Researcher: A methionine sits beside a phenylalanine at the edge of a loop on HutX, a bacterial cytosolic heme carrier. That patch is the target for a helical minibinder of 75 residues.

The target sequence is: MGLREEIANKLSENGSLTPVELAKEFGVKEYEILQNLPEEIAKAVDANRFDEIIQEVRDWGELLFVKTTPSFIIEFKTKVANGKHMKGYYNFDMKDSPMGGHLKADDIEKIIFVSKKFMGLLSHSIEFYRADGEVIFKLFLSRNEKREILPEQLEAFKKMKARF

The starting binder is: MTRAERIIRRYEPKVRRVLEPEFRDAVLAALERIVEIVDKGGEAEELIRELKKSGSEIARKAGELGEEVLRDALQ

Computed backbone of the complex, before any changes:
């Protein structure tokens, strides 16, 4: 029985399991789980869409940036900084937002639009993965103080996802 | 600030030990829902029971916290 079928069976037993939880259950990276989910939940697009995606999300307002490492989970809520390719990096402009930094854009293998429900709460994210399956970072849609996804961001997310 | 929001603030440190950000809001929302059910004269025990039977370890831990929240909400 292949991994895709095992994931489907596990979800039929417990439909609220998330990709992160499934990765722990199967002893694999989250990236491998996402590749085995329906497009309604996880839609992967080619890394050559990076410039289009990273520039357009700047018009969506503040997003939640998340970088997860074994020892450090970094989160901040900000408009994605403007940036440009220079010297082998996409360089986020620190003067444009607190999200400054240098991304090796050539390391991006897939960009994945993820829509997942956990305990009745739906989350939407754009996630950036290396060829070795390690997450580079994630951008989550924002919520208001009642924990509801901002409607204008959800509309933009759906439109962008549908384009690809 | 609602009563649910005041009660749940006391639990935020425990919830922050949930490792991934995508779980945090869902756990907090479930705990707030427990208080809201009690405040409307309902019984939250079924929601807590469902959480404690979940296949998700994080949801089961939310159910355990939910019992503490329920006790606070009933006081």

Modeller: All structures and binding effects here are computed rather than measured, and may be mistaken.

Researcher: The first round is p.Arg24Lys, in helix 2, where the binder's arginine forms a salt bridge with target Glu75. What happens?

Modeller: Predicted affinity is essentially unchanged, so the start remains the working design. Lysine makes the same bridge, suggesting that either positive side chain serves.

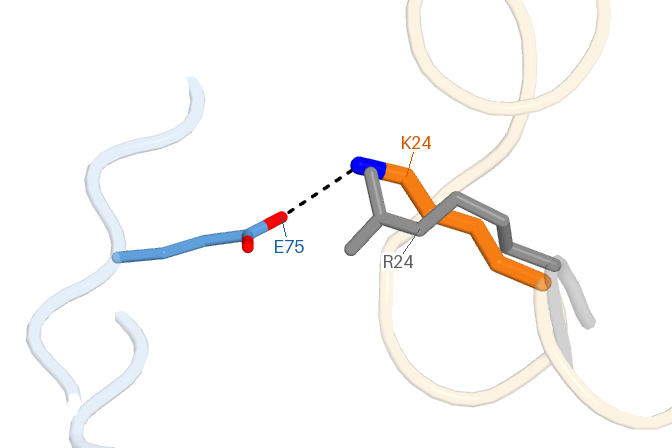
The p.Arg24Lys edit beside target Glu75, with the old side chain gray, the new one orange and the target blue. In every panel, a dashed line is a polar contact in that particular model; the discussion ignores those that don't recur across predictions.

Researcher: And p.Ala29Phe? That helix 2 alanine only grazes target Arg147.

Modeller: It is expected to enhance affinity and is kept. The ring lies against target Gly120 and Leu121, probably covering surface that alanine cannot reach. Binder Leu51 also meets target Met119, though some packing on target Lys116 and Arg143 goes.

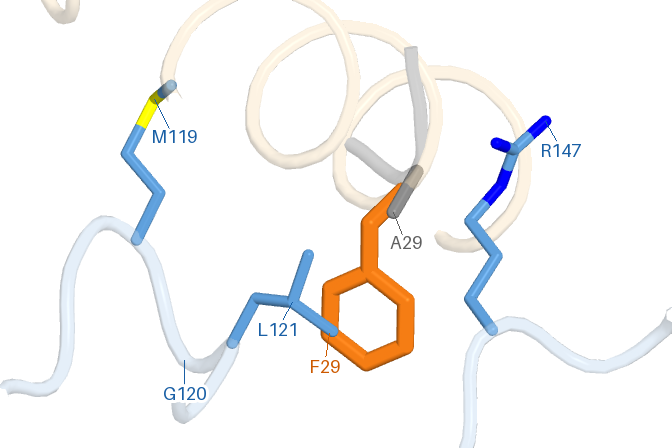
The p.Ala29Phe edit with target Met119, Gly120, Leu121 and Arg147.

Researcher: What about p.Glu20Pro, at a binder loop residue that now has no stable target contact?

Modeller: The calculation disfavors it, and it is dropped. Proline brushes target Ile73, while binder Glu22 loses its salt bridge to target Lys116. The stiffer backbone may shift the start of helix 2.

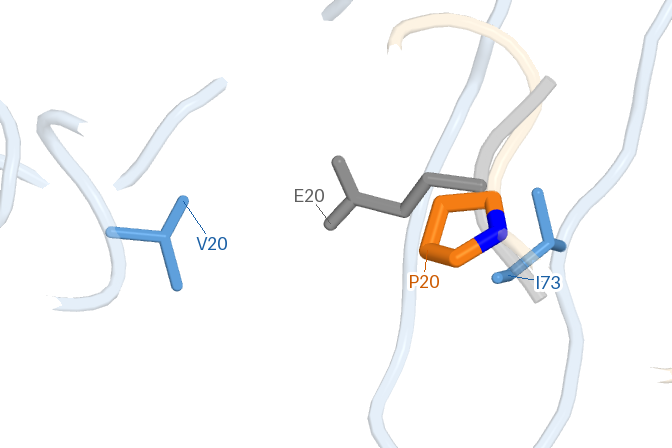
The p.Glu20Pro edit with target Val20 and Ile73.

Researcher: In helix 4, binder Ile58 rests on target Phe118. How does p.Ile58Thr fare?

Modeller: It is expected to hurt, so isoleucine stays. Threonine still touches the ring, but, being smaller and more polar, probably suits it less. A hydrogen bond from binder Ser54 to target Ser16 also disappears.

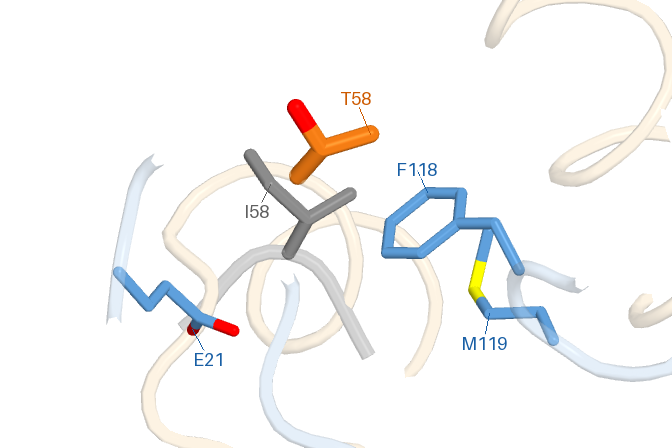
The p.Ile58Thr edit with target Glu21, Phe118 and Met119.

Researcher: Next is p.Leu51Glu + p.Glu57Arg. The helix 3 leucine contacts target Met119, and the helix 4 glutamate skims target Glu21 and Lys24.

Modeller: The pair is favored by the calculation and joins the working design. Binder Glu51 still lies against the methionine, Arg57 lightly touches target Glu21, and binder Asp25 gains packing on target Arg143 and Arg147. Reversing a negative charge near the target's glutamate may help, but neither edit can be credited alone.

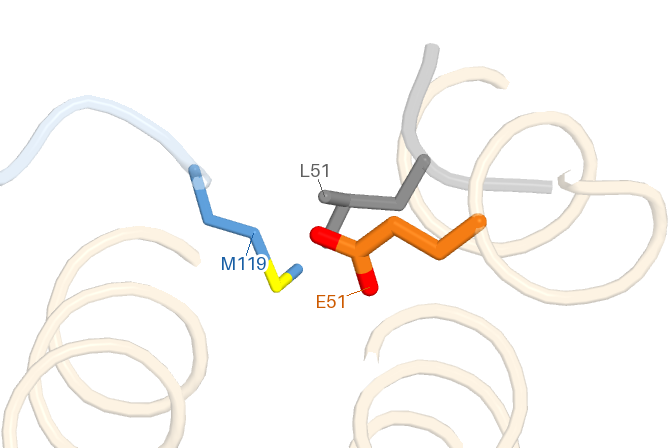
The p.Leu51Glu edit with target Met119.

Researcher: What of p.Phe23Tyr, where the helix 2 ring sits against target Thr18 and Phe118?

Modeller: This one is expected to help and is carried forward. Tyrosine keeps both partners, and binder Arg57 gains a backbone hydrogen bond to target Glu21. The hydroxyl has no evident partner, so the cause is uncertain.

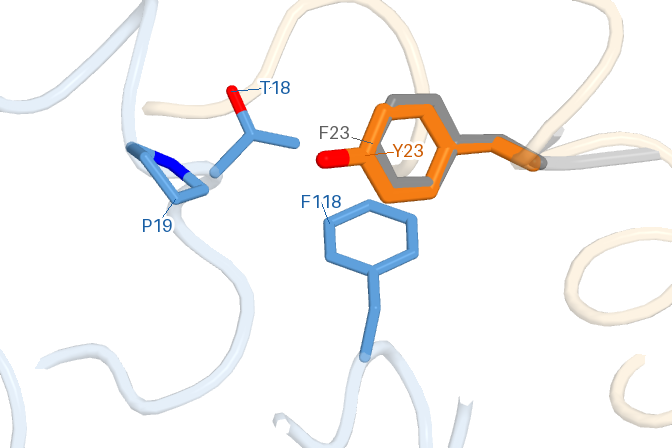
The p.Phe23Tyr edit with target Thr18, Pro19 and Phe118.

Researcher: How does p.Ile58Thr do on this background, with the isoleucine still on target Phe118?

Modeller: It is expected to reduce affinity sharply and is discarded. Threonine keeps that contact, but the new backbone hydrogen bond goes, as does the salt bridge from binder Asp25 to target Arg143. Isoleucine may help seat the wider interface.

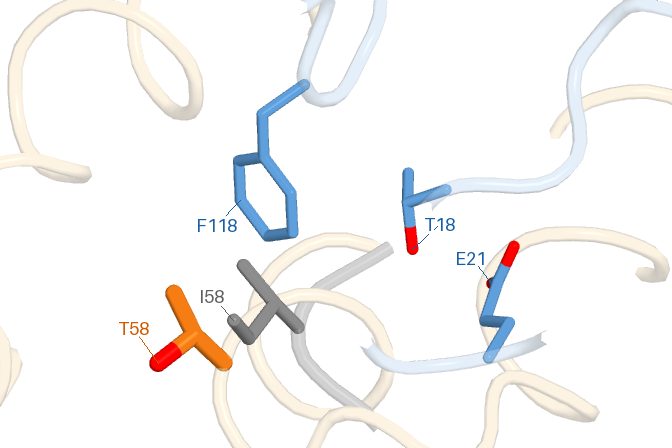
The p.Ile58Thr edit with target Thr18, Glu21 and Phe118.

Researcher: And p.Ile58Gly, at that same contact with target Phe118?

Modeller: The calculation strongly disfavors it, leaving the working design unchanged. No reliable bound arrangement emerges. Glycine removes the hydrophobic side chain and may also loosen the helix.

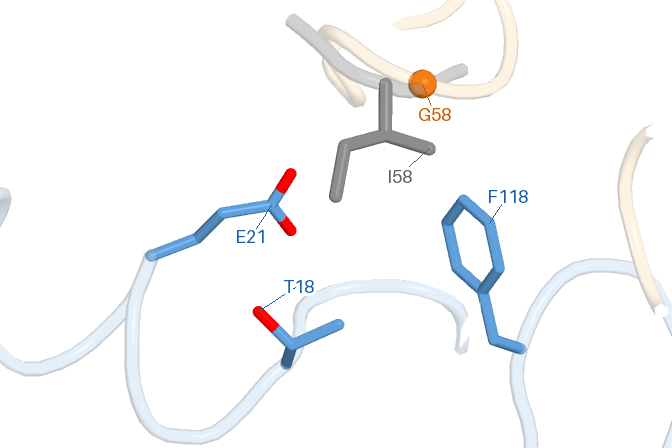
The p.Ile58Gly edit with target Thr18, Glu21 and Phe118.

Researcher: Binder Leu65, in helix 4, has no lasting target contact. What does p.Leu65Ile do?

Modeller: It is expected to hurt badly and is rejected. Isoleucine has no steady target partner either, yet binder Ala30 loses touch with target Met119. Branching closer to the backbone could disturb how the binder's helices fit together.

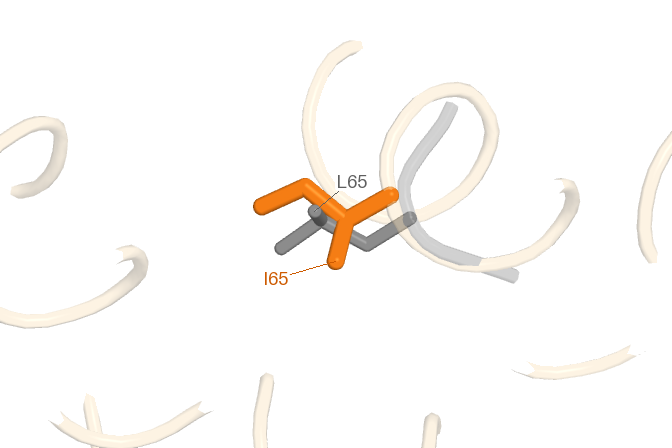
The p.Leu65Ile edit, with no target residue close enough to draw.

Researcher: Then comes p.Phe29Ala, at the binder ring covering target Gly120 and Leu121.

Modeller: A large drop in affinity is expected, so phenylalanine stays. Alanine touches target Arg147 instead, and despite some gains elsewhere, binder Ser56 and Ala59 come away from target Phe118 and Met119, respectively. The ring seems to anchor the binder over this loop.

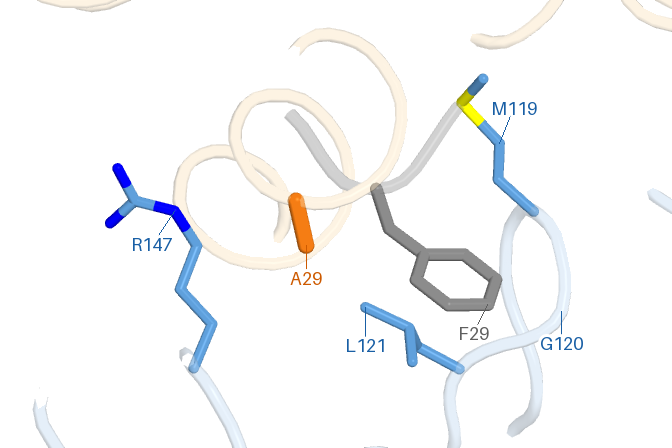
The p.Phe29Ala edit with target Met119, Gly120, Leu121 and Arg147.

Researcher: What about p.Ala4Val, in helix 1, where alanine has no regular contact with HutX?

Modeller: The calculation is indifferent, and the edit is not adopted. Valine also stays off the interface, which probably explains the tolerance despite contact shifts elsewhere.

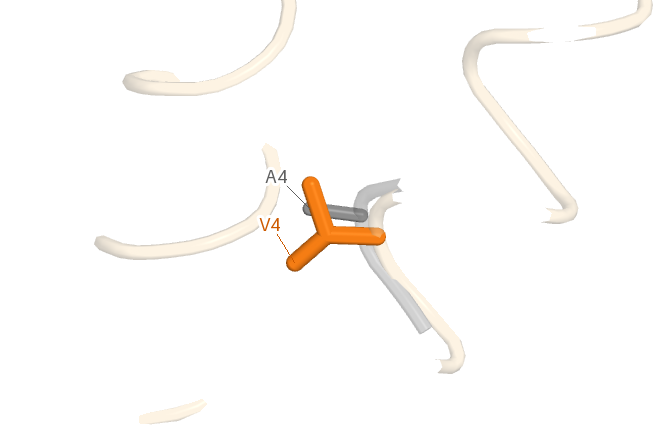
The p.Ala4Val edit, with no target residue near enough to show.

Researcher: Consider p.Arg57Glu + p.Ala59Val, both in helix 4. The arginine's backbone hydrogen-bonds to target Glu21, and the alanine lies on target Met119.

Modeller: Together they are expected to reduce affinity and are set aside. The backbone bond survives, and valine reaches target Phe118 as well as Met119. Crowding by valine or repulsion between the glutamates could be responsible, and this round cannot separate them.

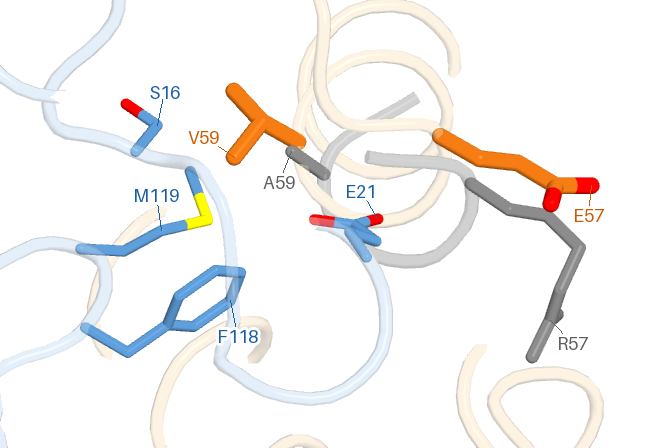
The p.Arg57Glu + p.Ala59Val edits with target Ser16, Glu21, Phe118 and Met119.

Researcher: And p.Phe29Arg + p.Ser56Asn? The ring covers target Gly120 and Leu121, while the loop serine touches target Leu17 and Phe118 and hydrogen-bonds to target Glu21.

Modeller: The combination is heavily disfavored by the calculation and is not kept. Arginine merely grazes target Leu121 and Arg147. Asparagine touches target Glu21 and Phe118, but its hydrogen bond goes to the backbone of target Ser16. Losing the ring is a plausible cause, though asparagine may contribute.

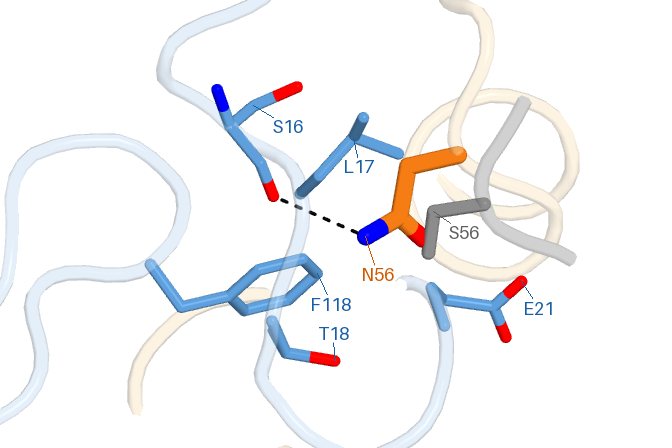
The p.Ser56Asn edit with target Ser16, Leu17, Thr18, Glu21 and Phe118.

Researcher: How about p.Ala30Thr + p.Arg57Glu? That helix 2 alanine meets target Met119, and the arginine has its backbone bond to target Glu21.

Modeller: They are expected to hurt, so neither is retained. Both contacts persist. This pair shares p.Arg57Glu with the valine round, which hints at charge repulsion without excluding a cost from the bulkier threonine.

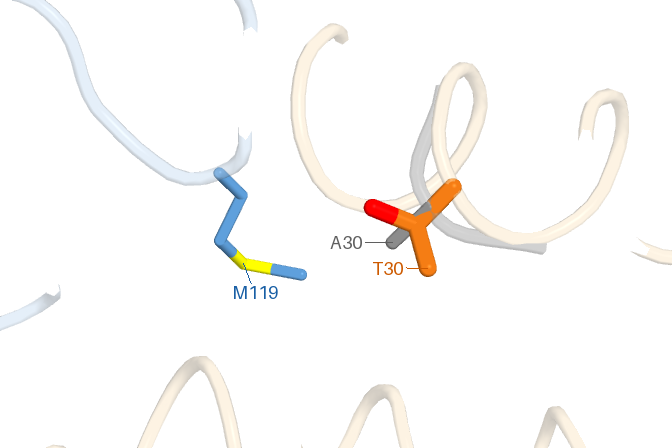
The p.Ala30Thr edit with target Met119.

Researcher: Next is p.Phe29Ala + p.Ile58Arg, changing the ring on target Gly120 and Leu121 and the isoleucine on target Phe118.

Modeller: Affinity is expected to fall steeply, and the pair is dropped. The binder cannot be placed with confidence, plausibly because both hydrophobic supports are replaced at once.

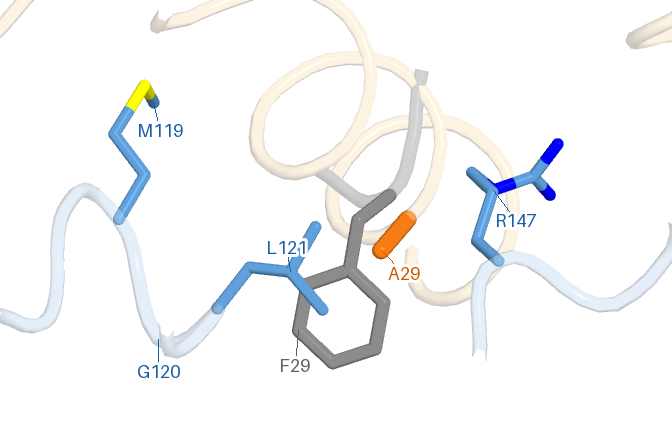
The p.Phe29Ala edit, with the variant laid onto the earlier design's pose beside target Met119, Gly120, Leu121 and Arg147.

Researcher: Binder Glu32, in helix 2, forms a salt bridge with target Arg147. What follows from p.Glu32Tyr?

Modeller: It is expected to reduce affinity greatly, so glutamate remains. Tyrosine finds no stable partner, and some packing on target Phe118, Met119 and Gly120 is lost. The charge pair probably helps hold helix 2 in position.

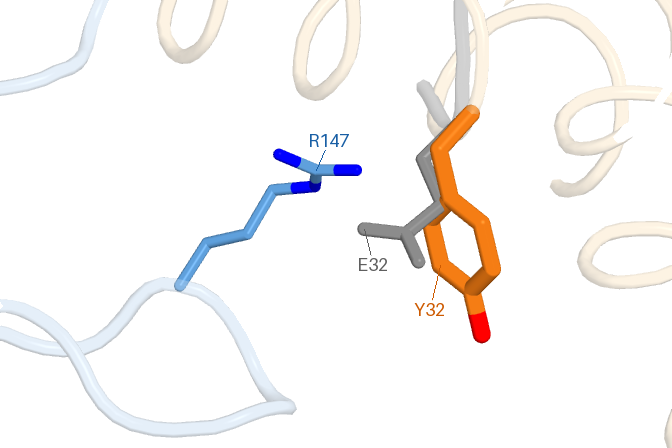
The p.Glu32Tyr edit with target Arg147.

Researcher: And p.Pro21Ala + p.Phe29Ala? The binder's proline starts helix 2 against target Val66 and Glu75, and its phenylalanine rests on target Gly120 and Leu121.

Modeller: The calculation disfavors this by a wide margin, and it is rejected. There is no dependable model of the complex. Removing the ring is already costly alone, so the proline's share is unknown.

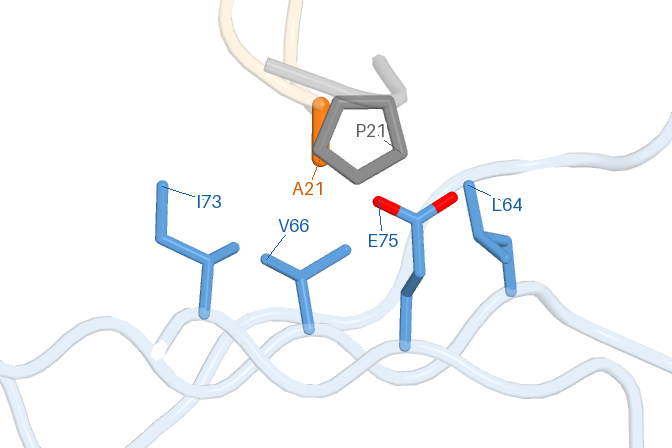
The p.Pro21Ala edit with target Leu64, Val66, Ile73 and Glu75.

Researcher: Which design comes out best overall?

Modeller: The one carrying p.Phe23Tyr + p.Ala29Phe + p.Leu51Glu + p.Glu57Arg. It is predicted to bind far better than the start, with a confidently modelled interface.

Its sequence is: MTRAERIIRRYEPKVRRVLEPEYRDAVLFALERIVEIVDKGGEAEELIREEKKSGSRIARKAGELGEEVLRDALQ

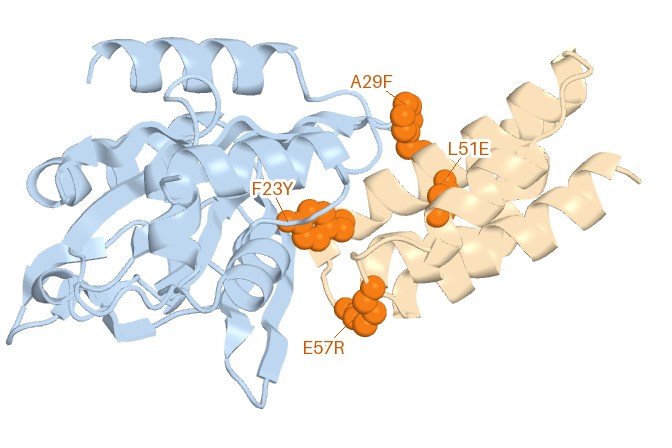
The final complex, with the target pale blue, the binder pale orange and side chains that differ from the start as orange spheres.

Researcher: So what does this target want from a binder?

Modeller: The predictions favor hydrophobic cover over target Phe118 through Leu121, with the binder supplying phenylalanine at 29, isoleucine at 58 and tyrosine in preference to phenylalanine at 23. Small binder residues at 30 and 59 appear to suit target Met119, though that evidence comes from paired edits.

Around this patch, they favor complementary charges: binder Glu32 facing target Arg147, arginine or lysine at binder position 24 facing target Glu75 and, less certainly, arginine over glutamate at binder position 57 near target Glu21. In the binder, they argue against removing the ring at 29, shrinking 58, giving up the salt bridge at 32 or putting proline at 20. They also favor keeping binder Leu65, where even a conservative edit away from the interface is expected to be costly.